# Minibinder mutations against a Glaesserella parasuis cell wall hydrolase

This site on the Glaesserella parasuis cell wall hydrolase posed a familiar chemical problem: nonpolar side chains lay among charged ones, most of them acidic. A binder has to cover such a greasy surface without stripping water from polar groups it cannot pair with. The binder here was a helical, 80-residue minibinder that faced the site with its second and third helices.

Target sequence: MQNISFTEQILYHAKRSEPHESCGFVVSKGGELRYFPCENVAVDPINHFEISPDDWIRAESVGEIVAVVHSHPDSENEKGLPYLSTADRECQVRLNLPFWLACSGKLQKFRPI

Starting binder: SKEEVEREAAAIAELLKNPNLSEEELERIKRRAKAAVREQRRLHRAGLMGYRTRRQLNAMFMAIIFRLSELRQARARAAQ

All structures and binding outcomes below came from computed models of the complex, not from measurement. Each mutant was made from and compared with the parent, meaning the best design up to that point.

## R54->Q

With R54->Q applied, predicted binding was maintained. Both arginine and glutamine at this helix 3 position only grazed target D54, so there was apparently little to lose. A salt bridge from binder K34 to target E60 disappeared without an evident net cost. The starting design remained the parent.

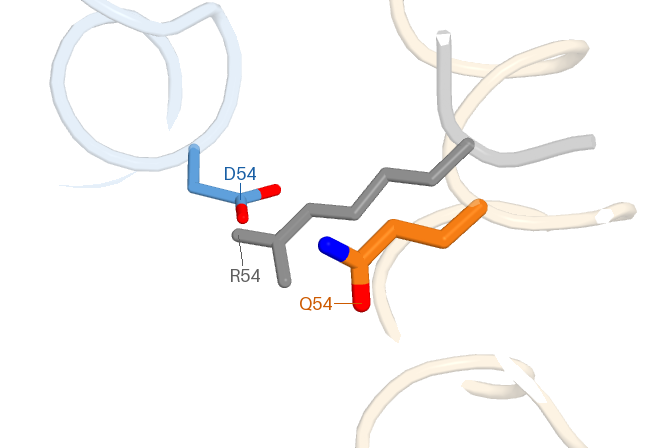
R54->Q beside target D54, with the old side chain in gray, the new one in orange and the target in blue. The close-ups each come from a single predicted structure, whose polar contacts are dashed; some don't hold up in repeat predictions, and the text doesn't count them.

## F66->D

The F66->D mutant was judged far worse than the parent in predicted binding. F66, on binder helix 3, had rested against target C91, R94 and L95, and with aspartate the complex could not be modelled reliably. An acid near an arginine can look attractive, but it probably could not make up for the ring's lost nonpolar surface.

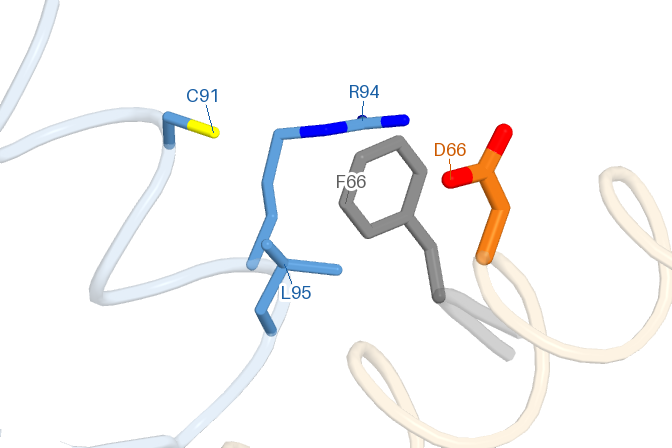
F66->D with target C91, R94 and L95.

## Q73->E

With Q73->E, the modelled association seemed to deteriorate. Q73, farther along binder helix 3, had hydrogen-bonded to the backbone of target V93 and leaned on target N96. The mutant gave no dependable binding geometry. Glutamate keeps the shape of glutamine but cannot donate a hydrogen bond to a backbone carbonyl, which may explain the loss.

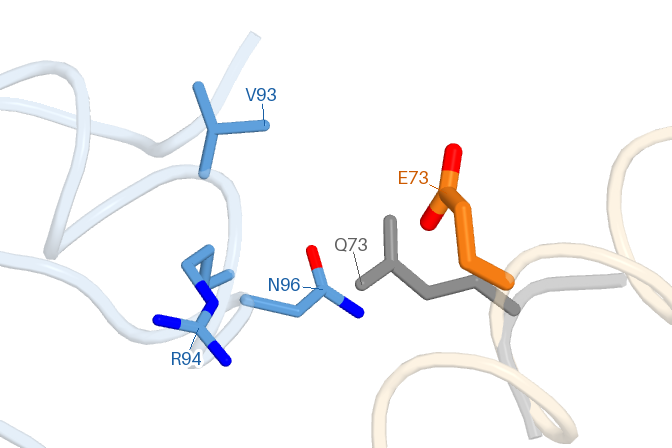
Q73->E with target V93, R94 and N96.

## Q73->L

Q73->L was one to drop, as it was predicted to bind worse. No trustworthy arrangement replaced the glutamine's contacts with target V93 and N96. Since a neutral side chain also lost ground, the missing amide seemed a better common explanation than charge alone.

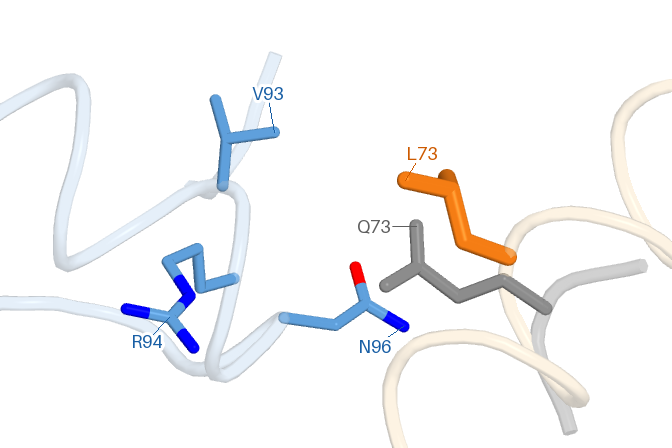
Q73->L beside target V93, R94 and N96.

## F61->I

The computed binding verdict on F61->I was much worse. F61, on binder helix 3, had covered P53, W56 and I57 on a target helix, whereas the mutant's placement was uncertain. Isoleucine is hydrophobic too, but its smaller, branched side chain presumably could not span that patch.

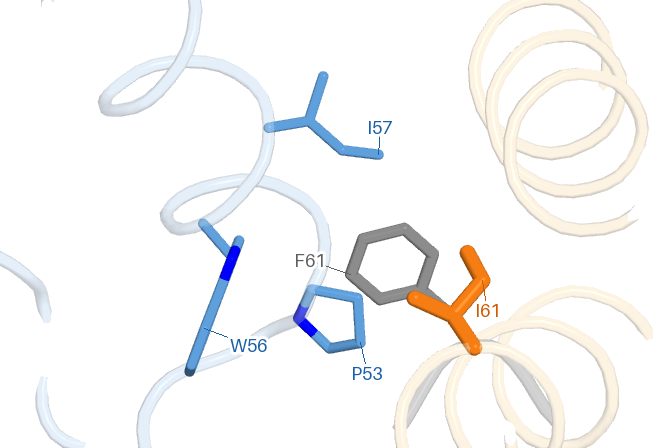
F61->I laid onto the parent's pose, with target P53, W56 and I57.

## F66->A

With F66->A in place, predicted binding was far weaker than for the parent. The ring that had met target C91, R94 and L95 was gone, and no convincing complex emerged. Alanine adds no charge and suits helices, so lost packing was the likely cause, here and with aspartate.

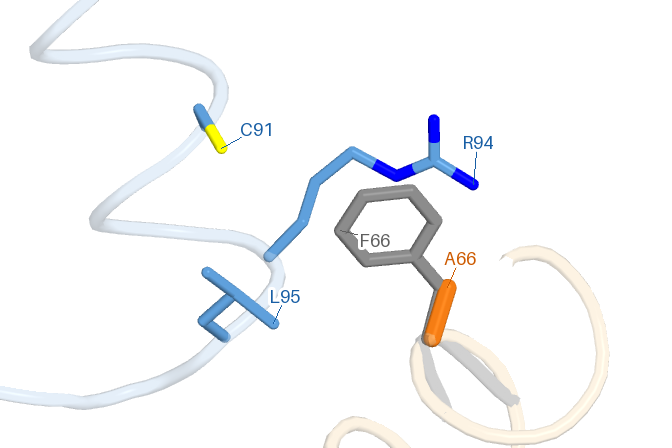
F66->A overlaid on the parent's pose, with target C91, R94 and L95.

## K34->G

With K34->G applied, predicted binding was greatly enhanced, and this mutant became the parent. K34, on binder helix 2, had lain against target I57 and formed a salt bridge with target E60. Glycine only brushed target P53, D54 and I57. Binder V37 left target I57 and picked up P53, binder R38 reached target D54, and binder E27 came near the like-charged target E60.

Glycine usually destabilizes a helix, and its own contacts did not explain the gain. The shifts around it suggested that removing the long lysine let helix 2 settle differently against the target.

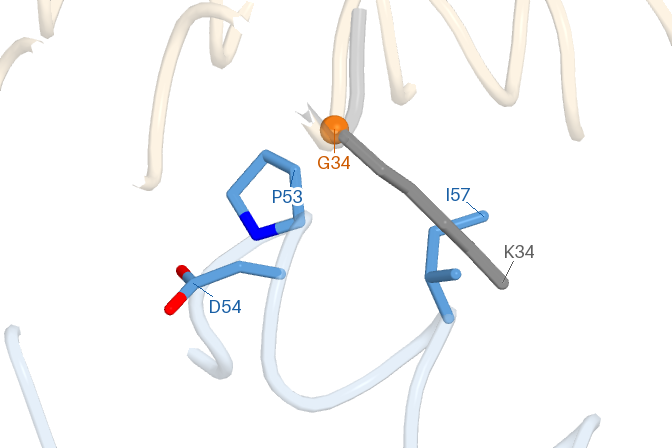
K34->G with target P53, D54 and I57, the earlier binder laid onto the mutant's pose.

## S69->D

Set against the new parent, S69->D was predicted to bind far worse. S69, on binder helix 3, had hydrogen-bonded to the backbone of target R94 and L95 and nestled against L95. Aspartate held no consistent contact, and binder Q73 lost its packing with target N96. Binder E27 no longer sat near target E60, but that did not compensate. The spot probably needed a small hydrogen-bond donor.

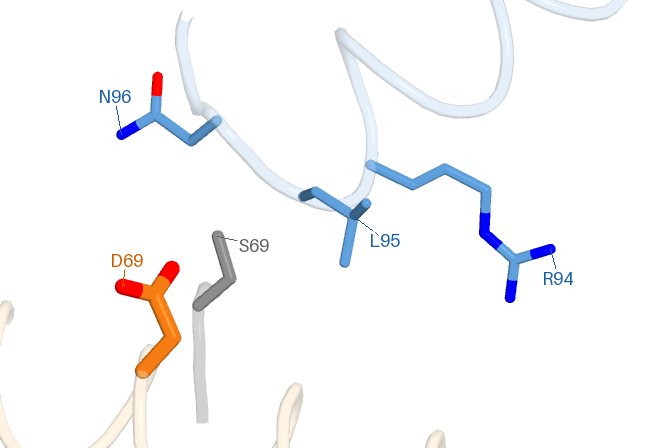
S69->D with target R94, L95 and N96.

## F61->M

With F61->M, the modelled association deteriorated sharply. The phenylalanine had sat over target P53, W56 and I57, but the methionine version could not be placed with confidence. A flexible hydrophobic chain thus failed as the branched one had, pointing to a need for the broad, flat ring.

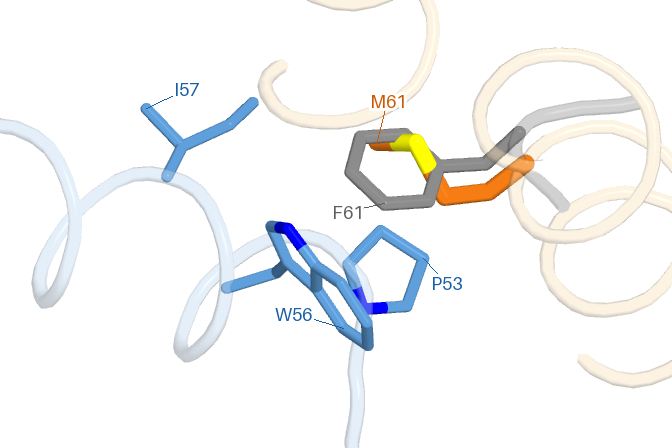
F61->M with target P53, W56 and I57.

## V37->S

V37->S was a keeper, with better predicted binding, and joined K34->G in the parent. Serine touched target P53 from helix 2, just as valine had. Elsewhere, binder I65 gained contact with target L95, and the like-charge approach of binder E27 to target E60 vanished. The benefit may have come from a smaller side chain allowing a better overall fit.

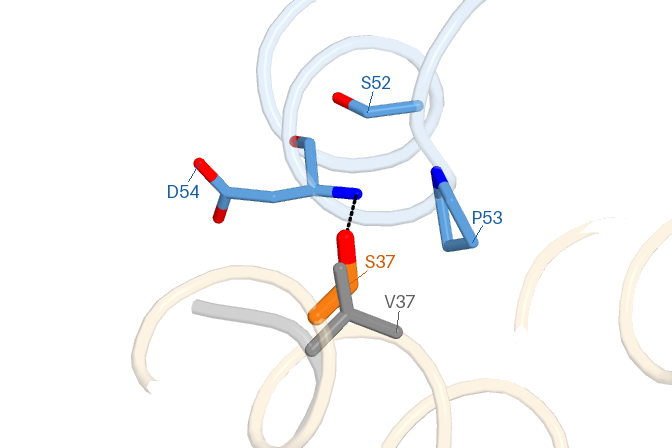
V37->S with target S52, P53 and D54.

## R41->L

The computed binding verdict on R41->L was steady, so the parent stayed. R41, on binder helix 2, had formed salt bridges with target E39, D54 and D55, along with a hydrogen bond and packing at target S52. Leucine merely skimmed target V41, S52 and D54. Salt bridges often barely repay the cost of removing water from their charges, which could be why these were dispensable.

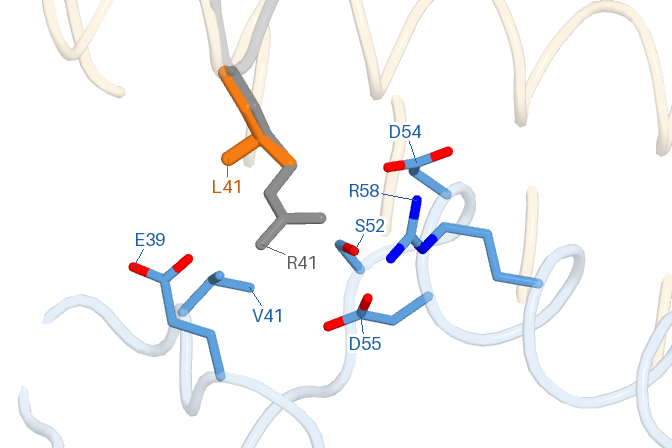
R41->L with target E39, V41, S52, D54, D55 and R58.

## R54->Q on the K34->G + V37->S parent

With R54->Q in this background, predicted binding was stronger, and the mutation was carried forward. Arginine had hardly reached target V41, a loop residue, whereas glutamine packed against it and hydrogen-bonded to its backbone. Binder R41 also gained contact with target V41, while giving up its hydrogen bond to target S52 and its salt bridges with D54 and D55. Binder R38 drew near the like-charged target R58.

The same mutation had been neutral in the starting design. Presumably the helix 2 changes had brought the loop within the glutamine's reach.

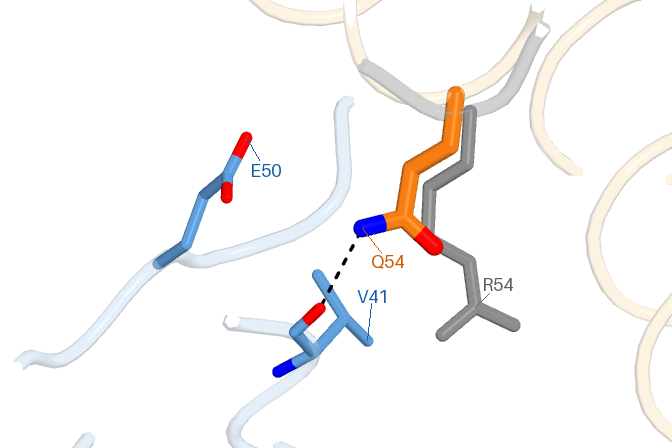
R54->Q with target V41 and E50.

## F66->Y

With F66->Y applied, binding was expected to be maintained, and the parent kept phenylalanine. Tyrosine retained the contacts with target R94 and L95, though not C91. Taken with the aspartate and alanine results, this suggested that the ring mattered and an added hydroxyl was tolerated.

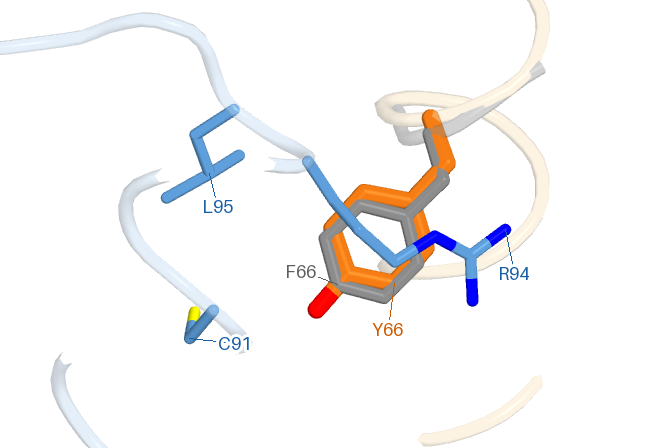
F66->Y beside target C91, R94 and L95.

## R41->K

The R41->K mutant was judged equivalent in predicted binding and was not retained. Arginine had paired with target E39 and lain against target V41 and S52. Lysine paired with target D54 and D55 instead and hydrogen-bonded to S52. As with leucine, the exact partners of this position seemed to matter little.

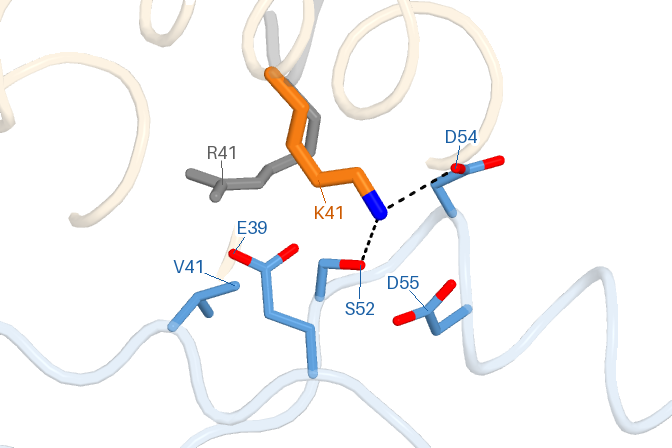
R41->K with target E39, V41, S52, D54 and D55.

## F61->I on the K34->G + V37->S + R54->Q parent

With F61->I, the modelled association again deteriorated badly. Isoleucine kept the contacts with target P53 and I57 but lost W56. Binder S37 also lost its packing against target P53 and D54 and its hydrogen bond to the D54 backbone. New contacts, including binder M62 with target P53 and a salt bridge from binder R41 to target D54, did not rescue it. Reaching the tryptophan was probably part of the ring's value.

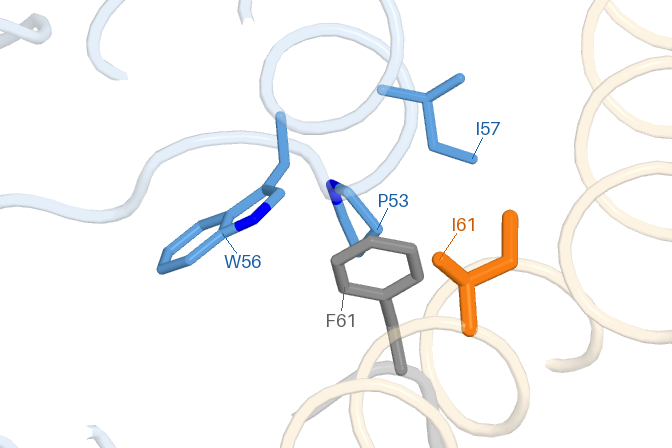
F61->I beside target P53, W56 and I57.

## I65->L

I65->L was predicted to bind better and was kept. Both isomers contacted target W56 and L95 from helix 3. Binder R38 gained a salt bridge with target D54 and binder S69 gained packing against target L95, while binder M62 left target W56. The unchanged partners at position 65 did not explain the gain, though leucine's different branching and greater helix preference may have helped.

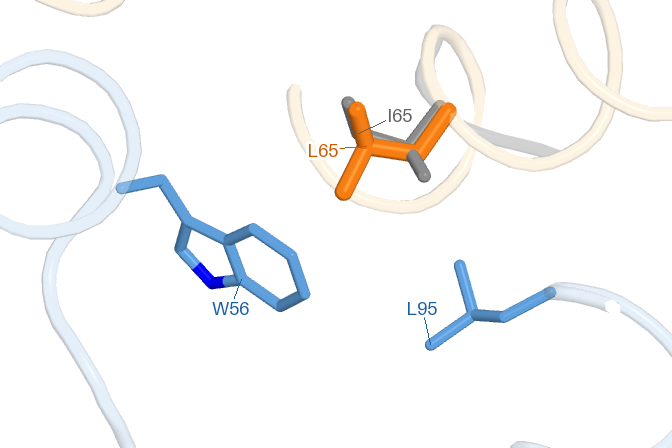
I65->L with target W56 and L95.

## What this target wants from a binder

The best design was K34->G + V37->S + R54->Q + I65->L. It had a confidently modelled interface and was predicted to bind far better than the start.

Final binder: SKEEVEREAAAIAELLKNPNLSEEELERIKRRAGAASREQRRLHRAGLMGYRTQRQLNAMFMAILFRLSELRQARARAAQ

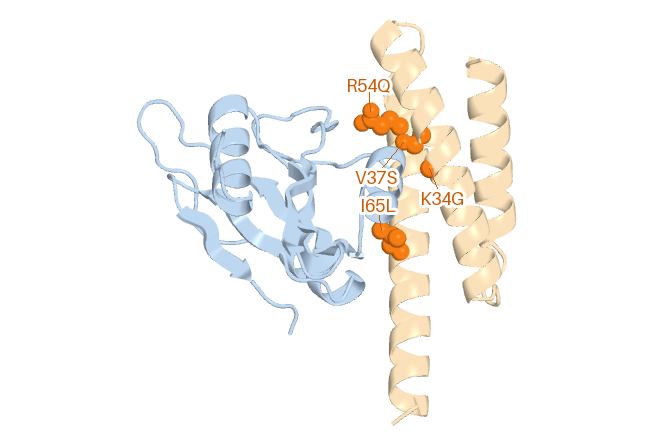
The whole final complex, with the target in pale blue, the binder in pale orange and the side chains that differ from the start as orange spheres.

The predictions favored a nonpolar core on binder helix 3: phenylalanine at 61 over target P53, W56 and I57, leucine at 65 between target W56 and L95, and phenylalanine or tyrosine at 66 against target R94 and L95. Around that core they favored neutral polar side chains able to hydrogen-bond to the target backbone, namely serine at 69, glutamine at 73 and, once helix 2 had changed, glutamine at 54.

On binder helix 2 they favored small residues, glycine at 34 and serine at 37, while position 41 accepted arginine, lysine or leucine despite the acids nearby. They argued against removing the ring at 61 or 66, putting an acid at 66, 69 or 73, and exchanging the amide at 73 for leucine.